# Recognizing the surface of a phage protein

The surface this binder covers is built from the edge of a β-strand, the end of a helix and several nearby loops. It combines a patch of aromatic rings with exposed backbone groups and charged side chains of both signs. The target is a phage protein, possibly a single domain of one, and the binder is a helical minibinder of 70 residues. All structures and outcomes here come from a structural model, so they are plausible predictions that no measurement has verified.

Target sequence: MTETTQNTDNLLDLTKITEPFDLATALHYMKENGEFIRCKNASNDFYMYRDVQKRPVVINGRRQFKDVETVWAFNQWGGTTTTINVTDLFNQEFYIMKFDAEGNPNWADPSSEHRE

Starting binder: SALRALERLARIPGIGENPDFRRFARRFRDRLRGVPGDYSLAAIHRVFRESVEKGLSPEEALELLRRYRQ

In silico complex, binder last:
Amino acid sequence: MTETTQNTDNLLDLTKITEPFDLATALHYMKENGEFIRCKNASNDFYMYRDVQKRPVVINGRRQFKDVETVWAFNQWGGTTTTINVTDLFNQEFYIMKFDAEGNPNWADPSSEHRE
Amino acid sequence: SALRALERLARIPGIGENPDFRRFARRFRDRLRGVPGDYSLAAIHRVFRESVEKGLSPEEALELLRRYRQ
């Protein structure tokens, strides 16, 4: 990885991401690059992404719109949550989540693609 | 195509149900008709998120998307 953080105008070159990566890198890819991040271990397999909505709020008696950011997590059994247990994140390896041509999650084992 | 990338993004669980995404997609789809090139899910996802955050017009969103062309 270069010393500079990714330029927000540049896409990640996924052909250069051949190894799993740590949580800090995963959060950066989600936040800045728009990526979908997979976490897989012996007990768990899920992916995450950053979503944004404009929500009306009342501040000082005035209605305003505020950006509300959430991180969604989806598991391989169809479960969804915006509450992620930190023990599912610590000391884990992360991968770019892949989707097929129709947008369906591809739950194939990512480690076989990253052994090298 | 750009339209295919938008349709792929729309199928990602959660995204298609986001009312801001639905609004974005309705406005943006017409601008993508006939736009060639391959665009990653991440590219169209970033364009969507920035469009919501910055209030981009469909034309501005298209200019942004073109910078992310593979």

Each variant is made from the current lead, the best design so far, and is compared with it. Mutations are always in the binder.

## Along the strand edge

The first variant changes D to E at position 20, in the binder's second helix. The aspartate lies against the target's Q53 and K54 and forms a hydrogen bond with the K54 backbone. The mutation is predicted to be neutral, and the starting design remains the lead. The glutamate still touches K54 but gives up the hydrogen bond and the Q53 contact, while small gains and losses occur nearby. Keeping a negative charge near the lysine may matter more than the exact geometry.

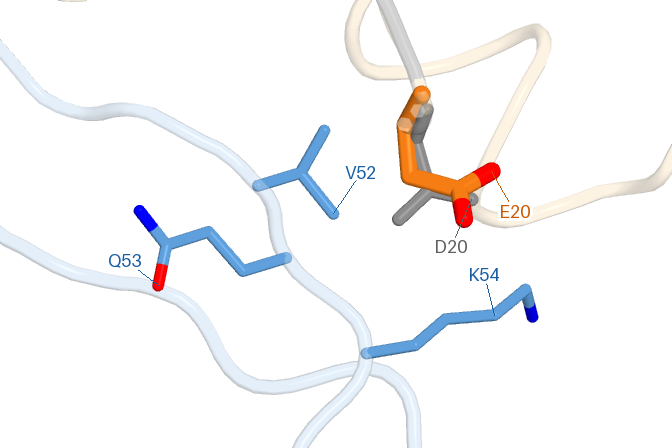
D to E at position 20 beside target V52, Q53 and K54, with the old side chain in gray, the new one in orange and target residues in blue. Here and below, any dashes link polar atoms that lie close in one sampled model; some don't hold up in repeat predictions, and the text doesn't count them.

Next comes V to I at position 52, in the third helix. This valine rests against the target's K54 and also hydrogen-bonds to it through its own backbone. Predicted affinity is about the same, so the valine stays. Isoleucine preserves both interactions and additionally reaches the target's V52. The site seems to accept a slightly larger nonpolar group without rewarding it.

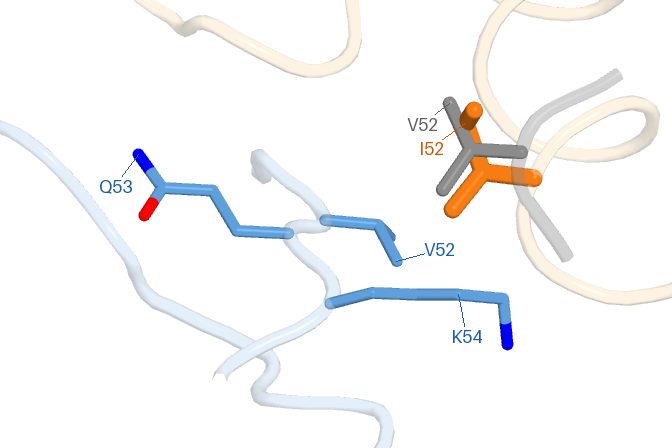
V to I at binder position 52, shown with target V52, Q53 and K54.

## Against the aromatic patch

Near the start of the third helix, the binder's L41 contacts the target's F99. A variant with L to W at position 41 is far less likely to bind, by the model, and is dropped. The model cannot place this binder on the target with confidence, so there are no new contacts to interpret. One possibility is that the rigid indole ring is too bulky for the space a leucine fills.

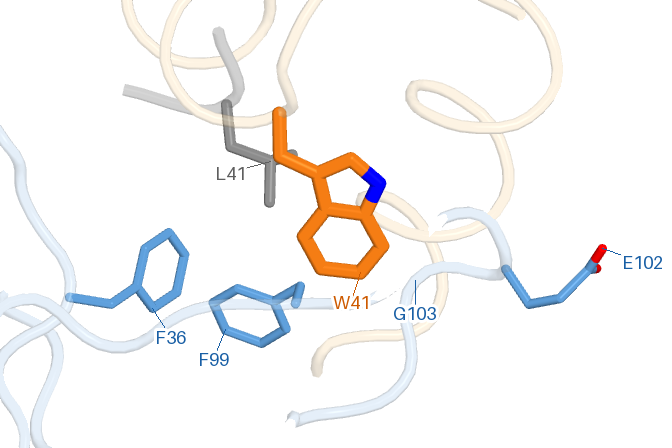
L to W at position 41, with target F36, F99, E102 and G103.

## The third helix and the central strand

The binder's E53 forms a salt bridge with the target's R50 and touches the target's V52, although it also sits near the like charge of the target's E69. Changing E to D at position 53 is predicted to be deleterious, and the lead is unchanged. The aspartate holds no consistent contact with the target, and a new salt bridge from binder R49 to target D51 does not compensate. With the charge retained but the side chain one carbon shorter, the likely problem is reach.

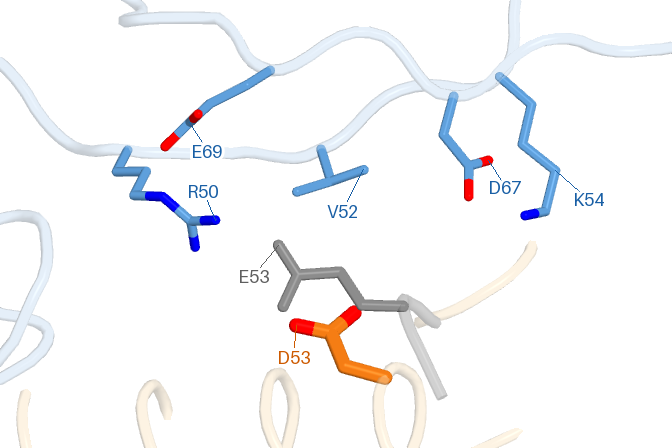
E to D at position 53, with target R50, V52, K54, D67 and E69.

Another variant has V to D at position 52, replacing the valine that leans on the target's K54 and bonds to it through the backbone. It ranks lower and is set aside. The aspartate only grazes K54, the backbone bond is gone, and binder H45 loses contact with target Y49. An acid beside a lysine looks attractive, but no salt bridge forms. Since valine and isoleucine both serve here, the useful partner is probably the hydrocarbon stem of the lysine.

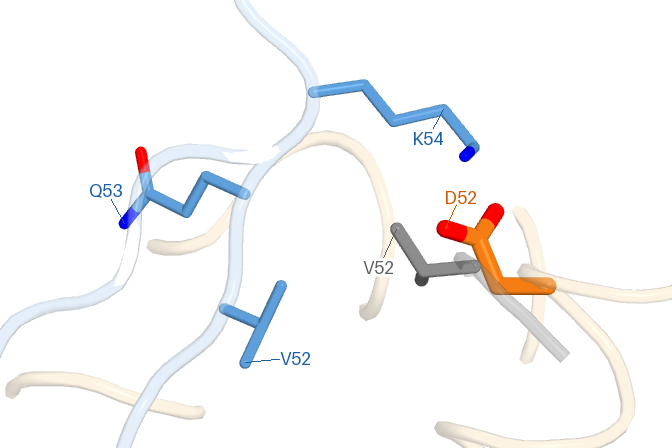
V to D at binder position 52, next to target V52, Q53 and K54.

The binder's R49 donates hydrogen bonds to the backbone of the target's M30 and K31 and lies against the target's R50 and V52, bringing two positive charges close together. With R to Q at position 49, the design is predicted to bind better and becomes the current lead. Glutamine gives up the bonds to M30 and K31 and instead engages both the backbone and the side chain of R50. The gain plausibly comes from exchanging a repulsive neighbor for a neutral hydrogen-bonding partner. Elsewhere, binder R11 gains a salt bridge with target E102, while binder R46 now sits near the like charge of R50.

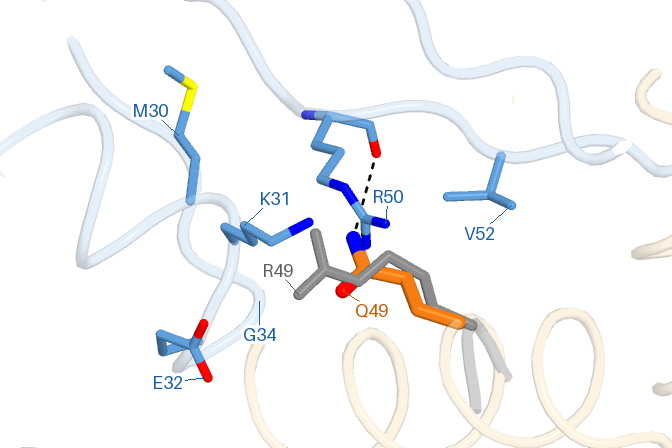
R to Q at position 49, with target M30, K31, E32, G34, R50 and V52.

## The binder's tail

Close to the binder's C-terminus, R69 only brushes the target's L11. Mutating R to P at position 69 leaves predicted affinity essentially unchanged, and the variant is not adopted. The proline settles against the target's Q6 and L11. These contacts lie at the periphery, near the target's N-terminus, and apparently add little.

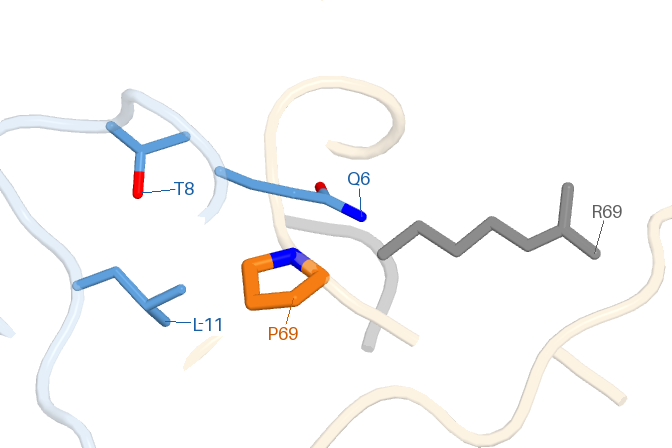
R to P at position 69, near target Q6, T8 and L11.

## Between the target's R50 and E69

In the current lead, binder E53 still pairs with target R50 and lies near target E69. A variant with E to Y at position 53 is predicted to bind worse and is not kept. The tyrosine reaches the target's D67, but the salt bridge disappears. A ring resting against an aspartate seems a poor substitute for the ion pair.

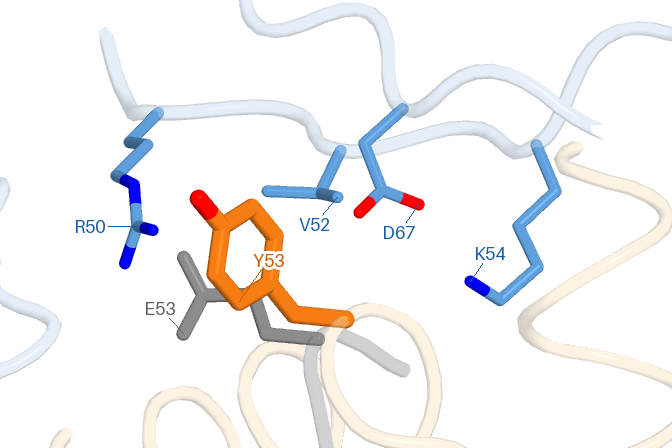
E to Y at position 53, with target R50, V52, K54 and D67.

The same glutamate, with its bridge to R50, is then given the opposite charge: E to R at position 53. Predicted affinity is lower, so the glutamate is retained. The arginine does form a salt bridge with the target's E69, but it also brings positive charge close to R50, and binder Q49 loses its hydrogen bond to that side chain. Aspartate, tyrosine and arginine all forfeit the bridge to R50, which suggests that this particular pairing is what the position contributes.

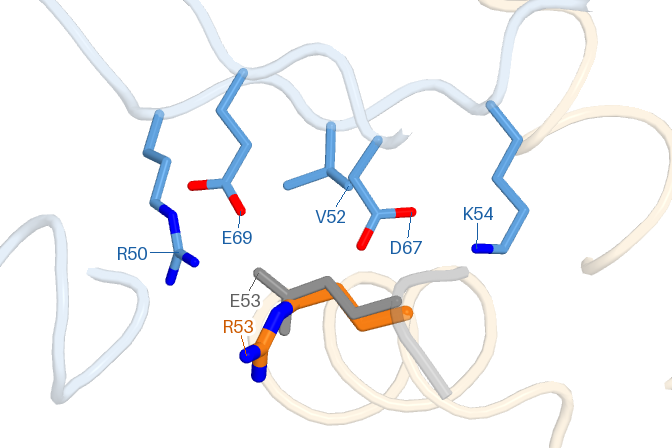
E to R at position 53, with target R50, V52, K54, D67 and E69.

## The first helix and the acidic loop

At the end of the first helix, binder R11 makes a salt bridge with the target's E102 and a hydrogen bond to its backbone. The mutation R to I at position 11 is predicted to be beneficial, and this variant takes over as lead, carrying Q49 with it. Isoleucine loses both polar interactions and sits against the target's G103. The contacts alone do not explain the improvement. Exposed salt bridges often contribute little because water competes for both partners, and a compact nonpolar group may fit well against a glycine.

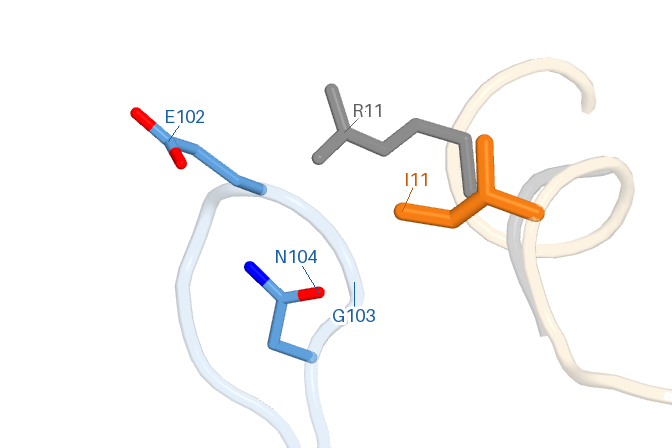
R to I at position 11, with target E102, G103 and N104.

## The start of the second helix

Binder D20 continues to touch the target's Q53 and to bond with the K54 backbone. Changing D to N at position 20 makes the design less likely to bind, by the model, and it goes no further. The asparagine only skims the target's V52, Q53 and K54, and binder N18 loses its hydrogen bond to the V52 backbone. Glutamate is tolerated here while the similarly sized but neutral amide is not, which points to the value of negative charge near K54.

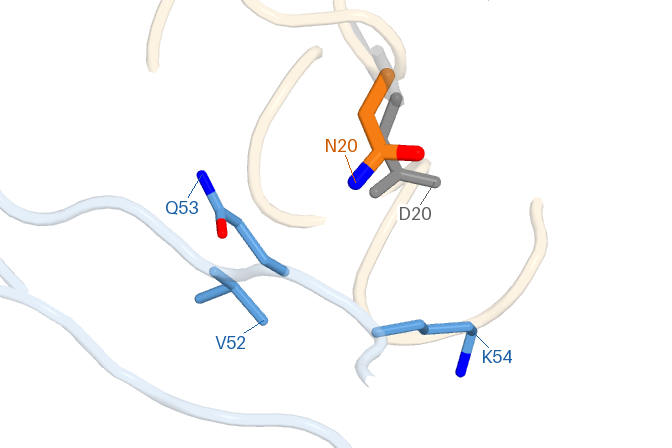
D to N at position 20, beside target V52, Q53 and K54.

The following variant combines P to L at position 19 with R to L at position 69. The proline makes only glancing contact with the target's Q53, as the arginine does with the target's L11. Together the mutations rank lower, and neither is kept. Neither leucine finds a lasting partner on the target. Because they arrive together, the loss cannot be assigned to one of them.

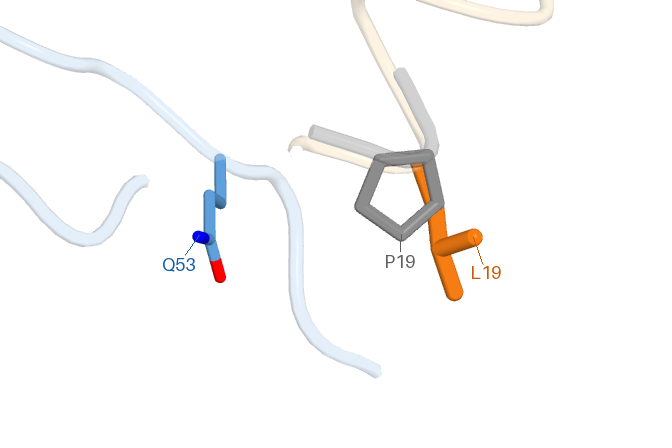
P to L at position 19, with target Q53.

A single mutation, P to V at position 19, again removes the proline that grazes the target's Q53. This design is predicted to bind worse, leaving the lead as it is. The valine has no persistent target contact, and binder L41 loses touch with target F36. So marginal a contact at position 19 hardly accounts for the result. Proline suits the beginning of a helix and may hold its neighbors, N18 and D20, in place, a role that neither valine nor leucine would fill.

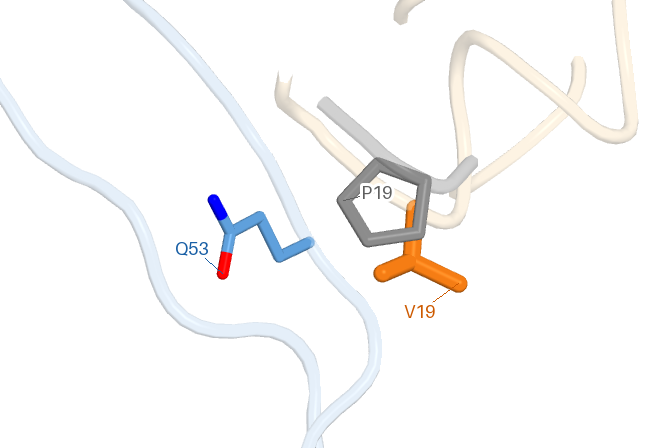
P to V at position 19, with target Q53.

## Around the target's E35 and F36

Two third-helix residues change together, A to S at position 42 and Q to R at position 49. The alanine sits against the target's E35, while the glutamine hydrogen-bonds to the target's R50 and touches its V52. Predicted affinity is far lower, and the variant is discarded. No reliable bound arrangement emerges. Restoring arginine presumably restores the repulsion with R50, but the starting design docks with that arginine, so the serine or the combination may also be responsible.

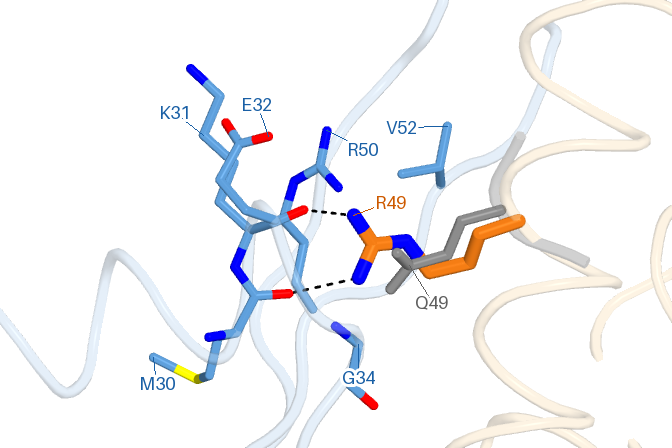
Q to R at position 49, with target M30, K31, E32, G34, R50 and V52.

Another pair is I to K at position 12 and R to P at position 69. The isoleucine, in the loop after the first helix, lies against the target's F36, Y49 and F99, and the arginine brushes the target's L11. The variant ranks higher and becomes the lead, with both mutations carried forward. Lysine keeps contact with all of these rings and adds a hydrogen bond to the backbone of target G103, while the proline only grazes target L12 and D13. A lysine can lay its hydrocarbon stem across aromatic rings and still offer a polar tip. This, with the neutral result for P69 in an earlier lead, makes K12 the likelier contributor, although it is never tested alone.

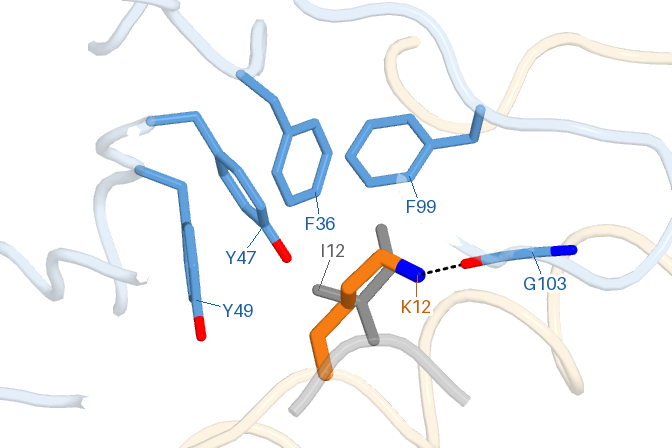
I to K at position 12, with target F36, Y47, Y49, F99 and G103.

The mutation A to T at position 42 replaces the small side chain that meets the target's E35. The design is predicted to bind far worse and is rejected. The binder shifts on the target, and the threonine makes no stable contact. Binder L41 loses target F36, and binder Q49 loses its hold on target R50. The helix probably approaches the target too closely here to accommodate a larger, polar group, which would also fit the result for the serine-containing pair.

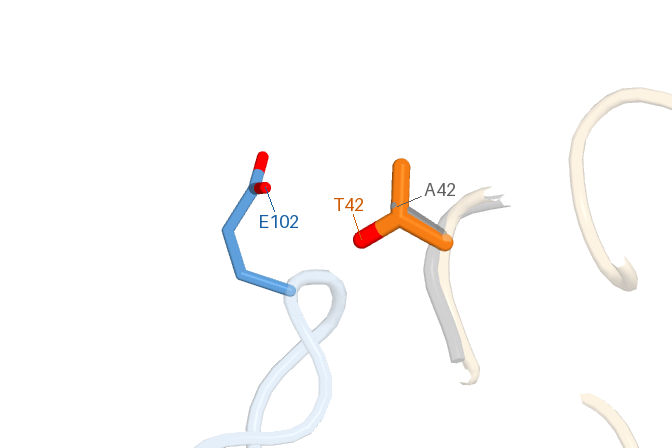
A to T at position 42, with the old binder laid onto the new pose and target E102 drawn.

## The assembled interface

The best design carries R to I at position 11, I to K at position 12, R to Q at position 49 and R to P at position 69. It is predicted to bind far better than the starting design, and the model is confident about its interface.

Final binder: SALRALERLAIKPGIGENPDFRRFARRFRDRLRGVPGDYSLAAIHRVFQESVEKGLSPEEALELLRRYPQ

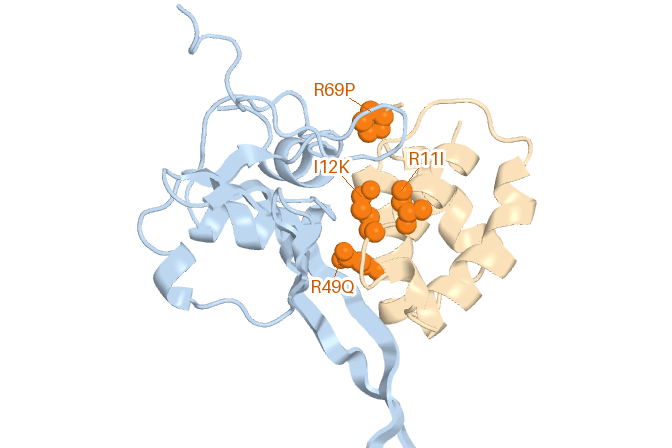
The whole final complex, with the target in pale blue, the binder in pale orange and the side chains that differ from the start as orange spheres.

## What the target asks of a binder

The predictions favor covering the target's F36, Y49 and F99 with aliphatic side chains, here the binder's L41 and the stem of K12, whose tip can bond to the backbone at G103. Beside that glycine, isoleucine at binder position 11 is preferred to arginine. The binder's R4 and R8 engage the adjoining acidic loop, and H45 bonds to the backbone of target G34 and R50, though these residues are never varied.

At the target's R50, the model favors a neutral hydrogen-bonding partner at binder position 49 and the reach and charge of glutamate at position 53. Near the target's K54, it favors valine or isoleucine at position 52 and an acid at position 20, preceded by proline at 19. Position 42 does best as a small alanine, whereas position 69 appears to matter little.

The changes to avoid, according to these predictions, are tryptophan at 41, a larger polar side chain at 42, aspartate at 52, and loss of the proline at 19 or the charge at 20. Positions 49 and 53 should not present a positive charge to the target's R50.